The starting design is a minibinder of 94 residues that lays two helices against its target, a response regulatory domain-containing protein from unclassified Ignavibacteria. Nobody has measured binding here: every structure and every outcome below is computed by a structure prediction model.

Target sequence: MNILIVDDSPQIRINLKKFLSEIKGINVSGEAESSGDAVELINKIKPELIILDVELKNSSGFDVLKYVKKNMHSIVIMFTNHSSGYKNKAQAERADFFFDKTTELDKLLTTIKDLI
Starting design: SNSKYKELEKAVDKIYDALKKALKKNDKTLKIKLDLELEINGKKVKVPFEAEVDLSGYPDLSESEIERVTQLETVKLKLKLIKKIKKLEKKLNQ

Here is the predicted structure of the unmutated complex.
């Protein structure tokens, strides 16, 4: 399973890669910090799963979600801070899963393991 | 404007509804049979999809657990359907 990480925090991307490296059958095939860079990379590598932050560098993860739902098959897991403000919009725009960065890292990892 | 992705999402909604109903009834298995009509490379293609889902590992779920398990099992089947579509796309490009 090839995964794209879209988050503007290098520390978050490093930690996610570290935890995901412990899961057999996973390859982190790319990383992006903005919606524009994410869309370019999505078209190039066609990831099976995208871990997607809402608040990106000068852009919004919802732009990426909207693009994916119109143009791609990818599974989208929203992984973001301040999740209570975004959950209803993520559901309405059909994110496949939604997890809070502060409290739900274990749920993210368990979900990815169960999808393999 | 891409009907392939819209038809996929319709199939996913049907899968979700069937799984949720089966889990609320505490069913042990669910048989799913769908026929999708997709446009691949400008051609209309029928894509049959059949699956049998083992639900025996989920007895007596709470309401919140039903929602979570329904979504998880739905996405598992979505991934299987996506794999089938990608295989068909490869064949049509050869």
């Amino acid at each position: 399973m090839n995964i794209l990480i879209v988050d503007d925090s290098p520390q978050i991307r490093i930690n996610l890669k570290k935890f995901l490296s412990e899961i057999k059958g996973i390859n982190v095939s790319g990383e992006a910090e903005s919606s524009g860079d994410a869309v370019e990379l999505i078209n190039k590598i066609k990831p099976e799963l995208i871990i997607l932050d809402v608040e990106l560098k000068n852009s919004s993860g919802f732009d990426v979600l909207k693009y994916v739902k119109k143009n791609m098959h990818s599974i989208v897991i929203m992984f973001t801070n301040h999740s209570s403000g975004y959950k209803n919009k993520a559901q309405a725009e059909r994110a496949d899963f939604f997890f809070d960065k502060t409290t739900e890292l274990d749920k993210l990892l368990t979900t990815i393991k169960d999808l393999i | 404007s891409n009907s392939k992705y819209k038809e996929l999402e319709k199939a996913v909604d049907k899968i979700y509804d069937a799984l949720k109903k089966a889990l609320k009834k505490n069913d042990k298995t669910l048989k799913i049979k769908l026929d999708l009509e997709l446009e691949i490379n400008g051609k209309k293609v029928k894509v049959p999809f059949e699956a049998e889902v083992d639900l025996s590992g989920y007895p007596d779920l709470s309401e919140s657990e039903i929602e979570r398990v329904t979504q998880l099992e739905t996405v598992k089947l979505k991934l299987k359907l996506i794999k089938k579509i990608k295989k068909l796309e490869k064949k049509l490009n050869q």

In the predicted complex, the binder's helix 1 lies near the target loop around His73. Tyr5 packs on Asn71, Met72 and His73 and hydrogen-bonds to the backbone of Asn71; Lys4 and Leu8 also pack on His73, while Glu9 and Asp13 form salt bridges with Arg94. On the binder's helix 2, Val75 and Leu79 cover the target's Ile75 and Leu115, with Val75 also reaching Phe97. Gln71 packs on Phe97 and hydrogen-bonds to the backbone of Asp96, Leu72 packs on Asp114, Lys78 pairs with Asp96, and Ile82 meets His73. This is the first running best.

Is the p.Tyr5Thr + p.Gln71Asn + p.Leu72Met + p.Ile85Lys variant worth pursuing for binding?

Result: No, it is predicted to bind much worse, and the running best stays. The model no longer places the binder confidently, so the new contacts can't be read. Thr5 lacks the aromatic ring that Tyr5 lays on the Asn71 to His73 loop, which may contribute, but four replacements came together and none can be singled out.

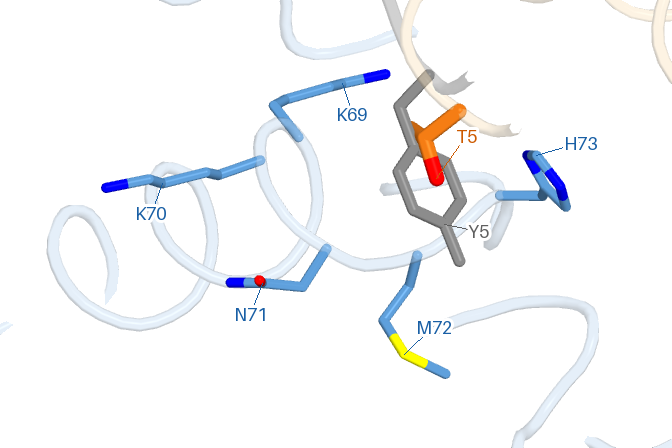
Close-up of p.Tyr5Thr, with the old side chain in gray, the new one in orange and target residues Lys69, Lys70, Asn71, Met72 and His73 in blue. In every panel, a dashed line is a polar contact in that particular model; the discussion ignores those that don't recur across predictions.

Summarize the binding consequence of the p.Tyr5Arg + p.Asp13Ile + p.Leu79Met + p.Glu89Ile variant for the target.

Result: Reduced binding, by prediction; the running best is kept. On helix 1, Arg5 hydrogen-bonds to the backbone of Lys69 and Lys70 but no longer packs on Met72 or His73, and Ile13 loses the salt bridge to Arg94. On helix 2, Met79 keeps Leu79's contacts with Ile75 and Leu115. A likely factor is charge: Arg5 sits by target lysines, and Ile13 cannot pair with Arg94.

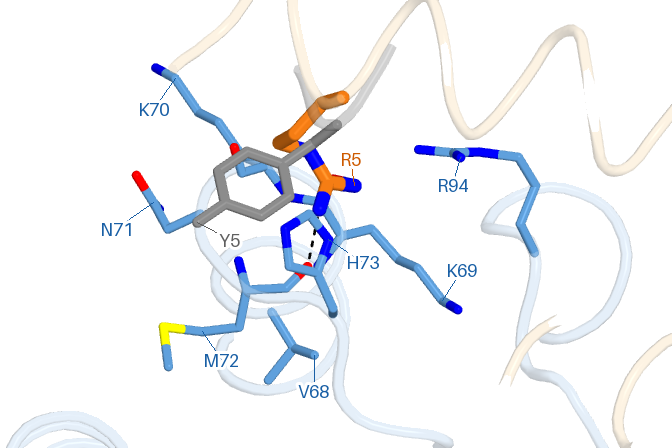
Close-up of p.Tyr5Arg near target residues Lys69, Lys70, Asn71, Met72, His73 and Arg94.

How does p.Glu9Ala + p.Leu72Met + p.Ile85Leu + p.Lys86Asn look for binding?

Result: Poor; binding is predicted to deteriorate, and the running best stands. Met72, on helix 2, actually touches more of the target than Leu72 did, reaching Phe97, Thr111, Asp114 and Leu115. Ala9, on helix 1, has no charge to offer Arg94, and that salt bridge disappears, perhaps costing more than the added packing returns. Positions 85 and 86 make only marginal contact before and after.

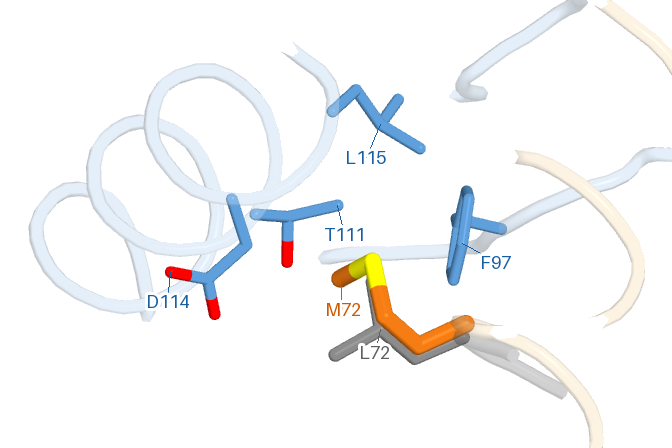
Close-up of p.Leu72Met with target residues Phe97, Thr111, Asp114 and Leu115.

True or false: relative to the running best, p.Gln71His + p.Val75Tyr + p.Lys76Ile + p.Ile82Ser would favor binding to the target.

Result: False; it would strongly disfavor binding, according to the model, so the running best is unchanged. All four sites are on helix 2, and the complex is no longer predicted with confidence. Val75 had filled the space against Ile75, Phe97 and Leu115; Tyr75 is much bulkier and may not fit there. Ser82 also gives up the greasy side chain that met His73. The effects can't be separated.

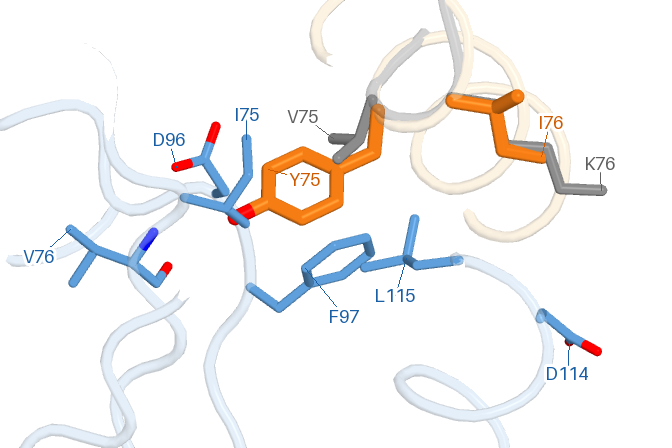
Close-up of p.Val75Tyr and p.Lys76Ile, laid onto the earlier design's pose, with target residues Ile75, Asp96, Phe97, Asp114 and Leu115.

Is complex formation with the target favored or disfavored by p.Lys4Glu + p.Tyr5Arg + p.Lys78Arg + p.Lys86Asn?

Result: Disfavored, the prediction says; the running best remains. Glu4 loses Lys4's packing on His73. Arg5 swaps the Asn71 backbone hydrogen bond for ones to Lys69 and Lys70, and loses contact with Met72. Arg78 keeps the salt bridge to Asp96 but not the packing on Ile75, and Glu9, though unaltered, loses its bridge to Arg94. Arg5 again puts positive charge beside lysines, a plausible part of the problem.

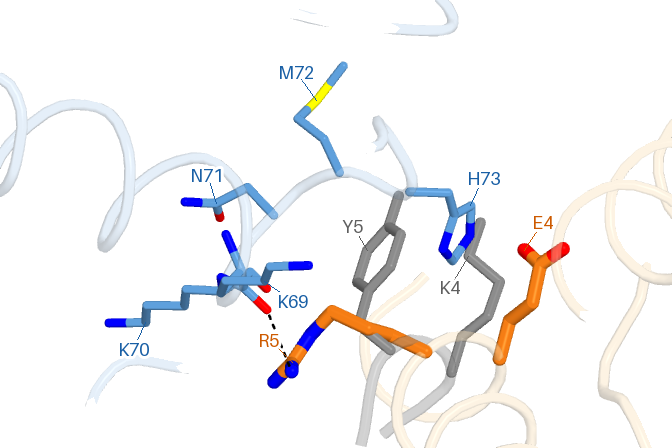
Close-up of p.Tyr5Arg and p.Lys4Glu near target residues Lys69, Lys70, Asn71, Met72 and His73.

Is the p.Lys4Ala + p.Tyr5Phe + p.Leu8Gln + p.Glu9Val variant worth pursuing for binding?

Result: No, it is expected to bind worse, and the running best holds. All four positions are on helix 1. Phe5 keeps the ring and its packing, even adding Lys70, but has no hydroxyl, and the hydrogen bond to Asn71 is gone. Gln8 gains a hydrogen bond to His73, Ala4 lets go of it, and Val9 hardly meets Arg94. The lost polar contacts probably matter, though their shares are unknown.

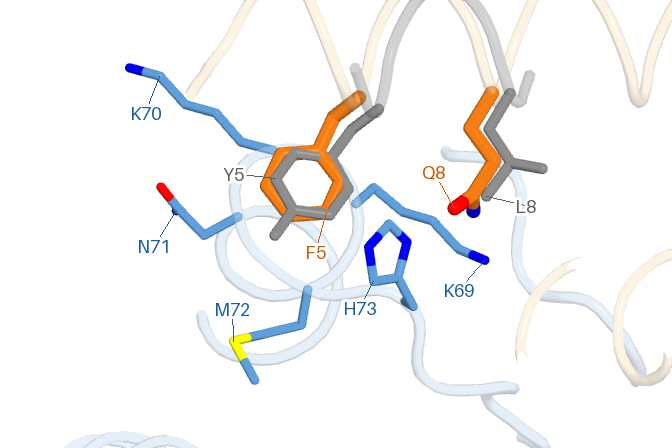
Close-up of p.Tyr5Phe and p.Leu8Gln with target residues Lys69, Lys70, Asn71, Met72 and His73.

Summarize the binding consequence of the p.Tyr5Phe + p.Asp13Glu + p.Leu72Phe + p.Lys86Phe variant for the target.

Result: Greatly reduced binding, as modelled; the running best is retained. Phe5 packs where Tyr5 did, without the hydrogen bond. Glu13 has the same charge as Asp13 yet loses the salt bridge to Arg94, perhaps because its chain is longer. Phe72 adds Leu115 to its contact with Asp114, but the neighboring Gln71 stops packing on Phe97. Phe86 finds no steady partner. These losses seem modest for so large a drop.

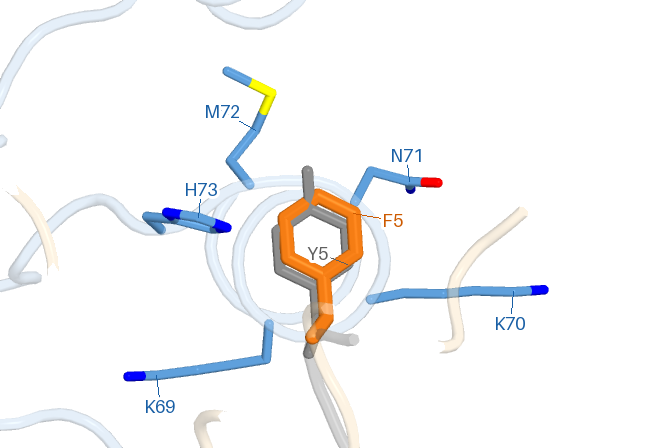
Close-up of p.Tyr5Phe with target residues Lys69, Lys70, Asn71, Met72 and His73.

How does p.Tyr5Gln + p.Val75Arg + p.Lys76Val + p.Lys86Phe look for binding?

Result: Very poor; predicted binding deteriorates sharply, and the running best carries on. No reliable placement emerges, so new contacts are unknown. Arg75 would put a charged side chain where Val75 had packed on Ile75, Phe97 and Leu115, a poor match for a nonpolar patch, and Gln5 has no aromatic ring. Either could contribute.

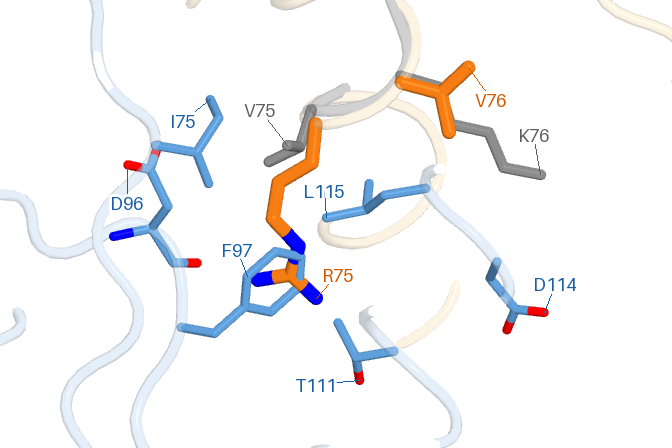
Close-up of p.Val75Arg and p.Lys76Val, laid onto the earlier design's pose, with target residues Ile75, Asp96, Phe97, Thr111, Asp114 and Leu115.

True or false: relative to the running best, p.Lys44Ile + p.Arg68His + p.Leu72Val + p.Ile82Val would favor binding to the target.

Result: False; binding would be about unaffected, by prediction, and the running best is not replaced. On helix 2, His68 newly packs on Lys107, Val72 trades Asp114 for Phe97, and Val82 still packs on His73. Leu79 loses Leu115. Ile44, on strand 2, touches nothing on the target. Gains and losses may simply offset.

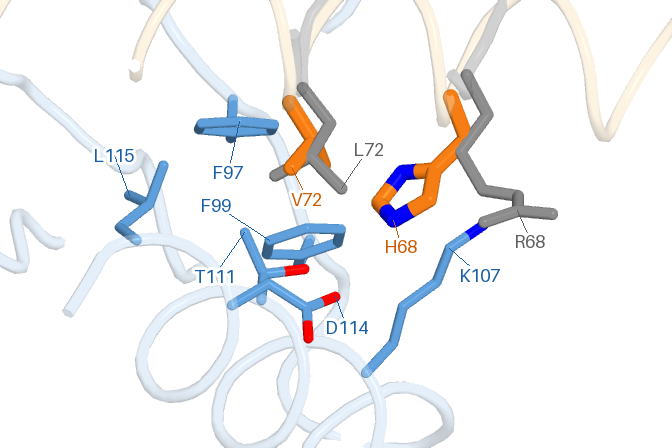
Close-up of p.Leu72Val and p.Arg68His with target residues Phe97, Phe99, Lys107, Thr111, Asp114 and Leu115.

Is complex formation with the target favored or disfavored by p.Leu8Lys + p.Glu9Pro + p.Leu72Pro + p.Glu89Gln?

Result: Strongly disfavored in the prediction; the running best stays put. The model gives no trustworthy arrangement of the complex. Proline tends to disrupt helices, and here it enters both, at positions 9 and 72, which is a likely reason. Pro9 also lacks the charge that held Arg94.

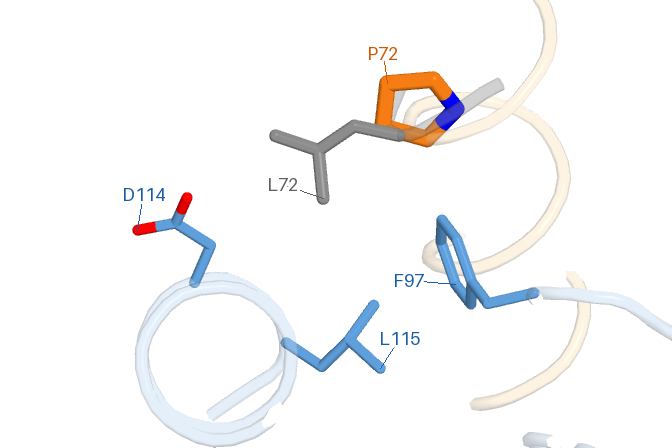
Close-up of p.Leu72Pro with target residues Phe97, Asp114 and Leu115.

Is the p.Asn2Gln + p.Tyr5Met + p.Leu72Ile + p.Glu89Gln variant worth pursuing for binding?

Result: No, it is predicted to bind worse, so the running best is untouched. Ile72 reaches Phe97 and Thr111 as well as Asp114, and Arg68 gains a salt bridge with Asp114. Against that, Met5 loses both the packing on Asn71 and the hydrogen bond to its backbone, and Leu79 loses Leu115. Met5 is greasy but neither aromatic nor able to replace that hydroxyl, which may tip the balance.

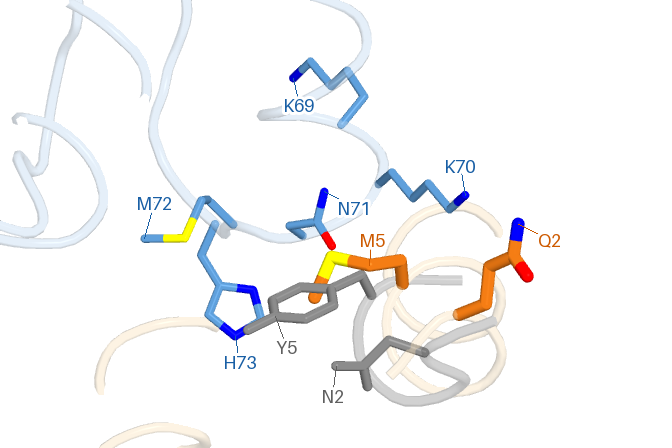
Close-up of p.Tyr5Met and p.Asn2Gln with target residues Lys69, Lys70, Asn71, Met72 and His73.

Summarize the binding consequence of the p.Leu8Val + p.Lys44Ile + p.Lys78Arg + p.Ile82Val variant for the target.

Result: Enhanced binding, by prediction; this design becomes the running best, and all four replacements carry forward. Val8 and Val82 still pack on His73, so smaller nonpolar side chains suffice there. Arg78 keeps its packing on Ile75 and gains a hydrogen bond to the backbone of His73, while the salt bridge with Asp96 is lost. Ile44 remains away from the target. The contacts only partly account for the gain.

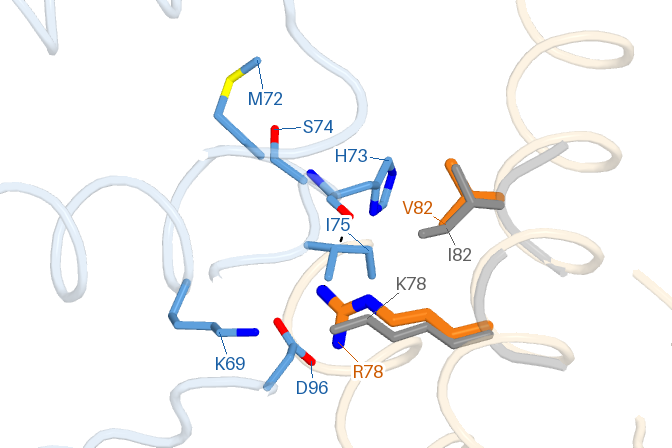
Close-up of p.Lys78Arg and p.Ile82Val with target residues Lys69, Met72, His73, Ser74, Ile75 and Asp96.

How does p.Glu9Gln + p.Leu72Ile + p.Arg78Lys + p.Leu79Met look for binding?

Result: Poor; binding is predicted to weaken, and the new running best survives. Gln9 still packs on Arg94 but, being neutral, cannot keep the salt bridge. Ile72 packs on Phe97 instead of Asp114 and Leu115. Lys78 holds the His73 backbone hydrogen bond and regains the Asp96 salt bridge, yet loses Ile75. Met79 matches Leu79's contacts. The missing charge at position 9 is one plausible cause.

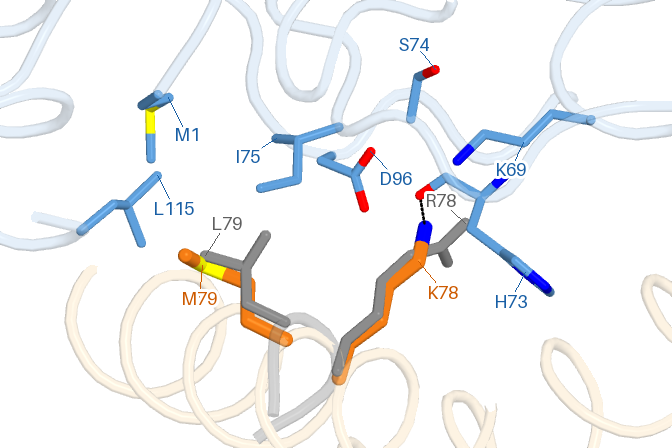
Close-up of p.Arg78Lys and p.Leu79Met with target residues Lys69, His73, Ser74, Ile75, Asp96 and Leu115.

True or false: relative to the running best, p.Tyr5Asn + p.Leu72Trp + p.Val75Ala + p.Lys76Arg would favor binding to the target.

Result: False; it would strongly disfavor binding, the model indicates, and the running best is kept. The complex loses its confident placement. Asn5 is small and polar where an aromatic ring had packed, Ala75 is too short to fill Val75's place, and Trp72 is far larger than Leu72. Any of these might hurt; the design doesn't say which.

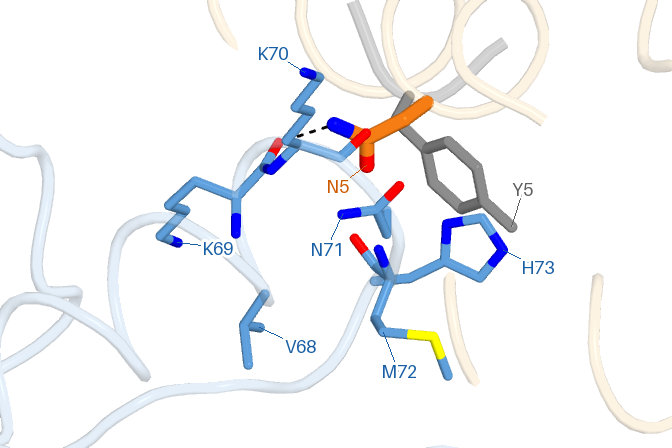
Close-up of p.Tyr5Asn with target residues Lys69, Lys70, Asn71, Met72 and His73.

Is complex formation with the target favored or disfavored by p.Lys4Glu + p.Val12Glu + p.Lys33Ser + p.Arg68His?

Result: Favored, by prediction; this becomes the running best, with all four replacements carried forward. Glu4 now packs on His73 and hydrogen-bonds to it, unlike when it was paired with Arg5. His68 packs on Phe97, Lys107 and Thr111, and Leu72 gains Phe97. In exchange, Arg78 loses its His73 hydrogen bond and Ile75 packing, and Leu79 loses Leu115. Glu12 lies near Asp96, a like charge that should not help, and Ser33 touches nothing. The new contacts at 4 and 68 are the likeliest source of the gain.

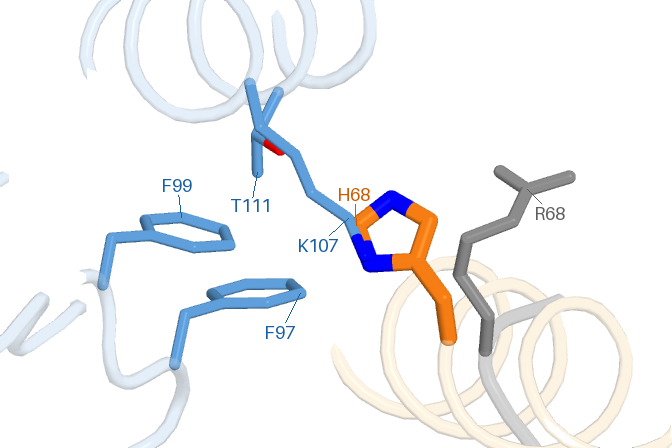
Close-up of p.Arg68His with target residues Phe97, Phe99, Lys107 and Thr111.

Is the p.Tyr5Ser + p.Glu9Ser + p.Gln71Lys + p.Arg78Tyr variant worth pursuing for binding?

Result: No, it is predicted to bind far worse, and the running best is not displaced. Ser5 hydrogen-bonds to the backbone of Lys70 but loses all of Tyr5's packing. Ser9 barely reaches Arg94 and its salt bridge is gone. Lys71 keeps Phe97 but not the hydrogen bond to the Asp96 backbone. Tyr78 packs on His73 and Ile75, giving up the charge pairing with Asp96. Small, neutral side chains on helix 1 probably leave too little to hold the loop and Arg94.

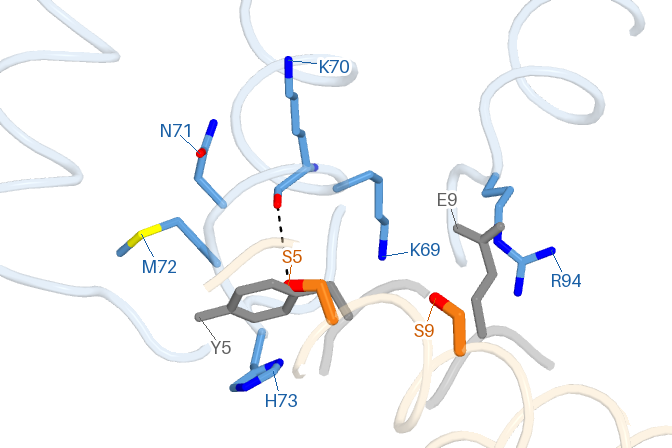
Close-up of p.Tyr5Ser and p.Glu9Ser with target residues Lys69, Lys70, Asn71, Met72, His73 and Arg94.

The overall best is therefore the design that introduced Glu4, Glu12, Ser33 and His68 on top of Val8, Ile44, Arg78 and Val82. It is predicted to bind far better than the starting design.

Final design: SNSEYKEVEKAEDKIYDALKKALKKNDKTLKISLDLELEINGKIVKVPFEAEVDLSGYPDLSESEIEHVTQLETVKLRLKLVKKIKKLEKKLNQ

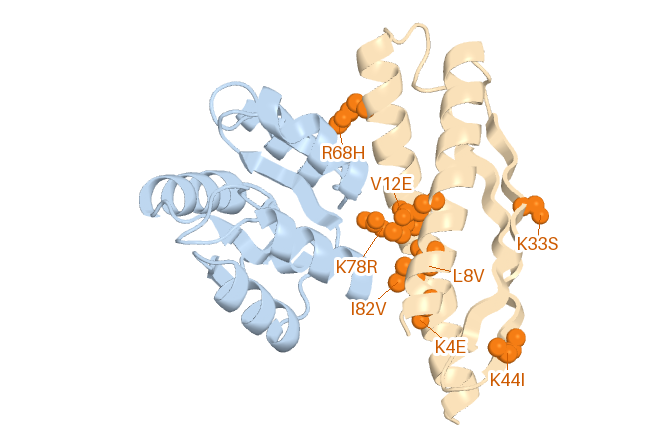
The whole final complex, with the target in pale blue, the binder in pale orange and the side chains that differ from the start as orange spheres.

What does this target want from a binder? The predictions favor a tyrosine at position 5, giving both a ring for the Asn71 to His73 loop and a hydrogen bond to the Asn71 backbone; every replacement tried there, Phe included, belonged to a losing design. They favor acids at 9 and 13 to pair with Arg94, with Asp rather than Glu at 13. On helix 2 they favor Gln71 beside Asp96 and Phe97, and a mid-sized nonpolar Val75 against Ile75, Phe97 and Leu115. Leu72 remains the safest choice, though Val72 appeared in a design that broke even. Valine serves at 8 and 82 against His73, and His68 suits the patch formed by Phe97, Lys107 and Thr111. Arg78 and Glu4 each appeared in both winning and losing designs, so their value seems to depend on their neighbors. Best avoided are positive charge at 5, loss of the acid at 9, proline within the helices, and bulky, charged or very small side chains at 75. Since replacements always came in groups, these are leanings, not isolated effects.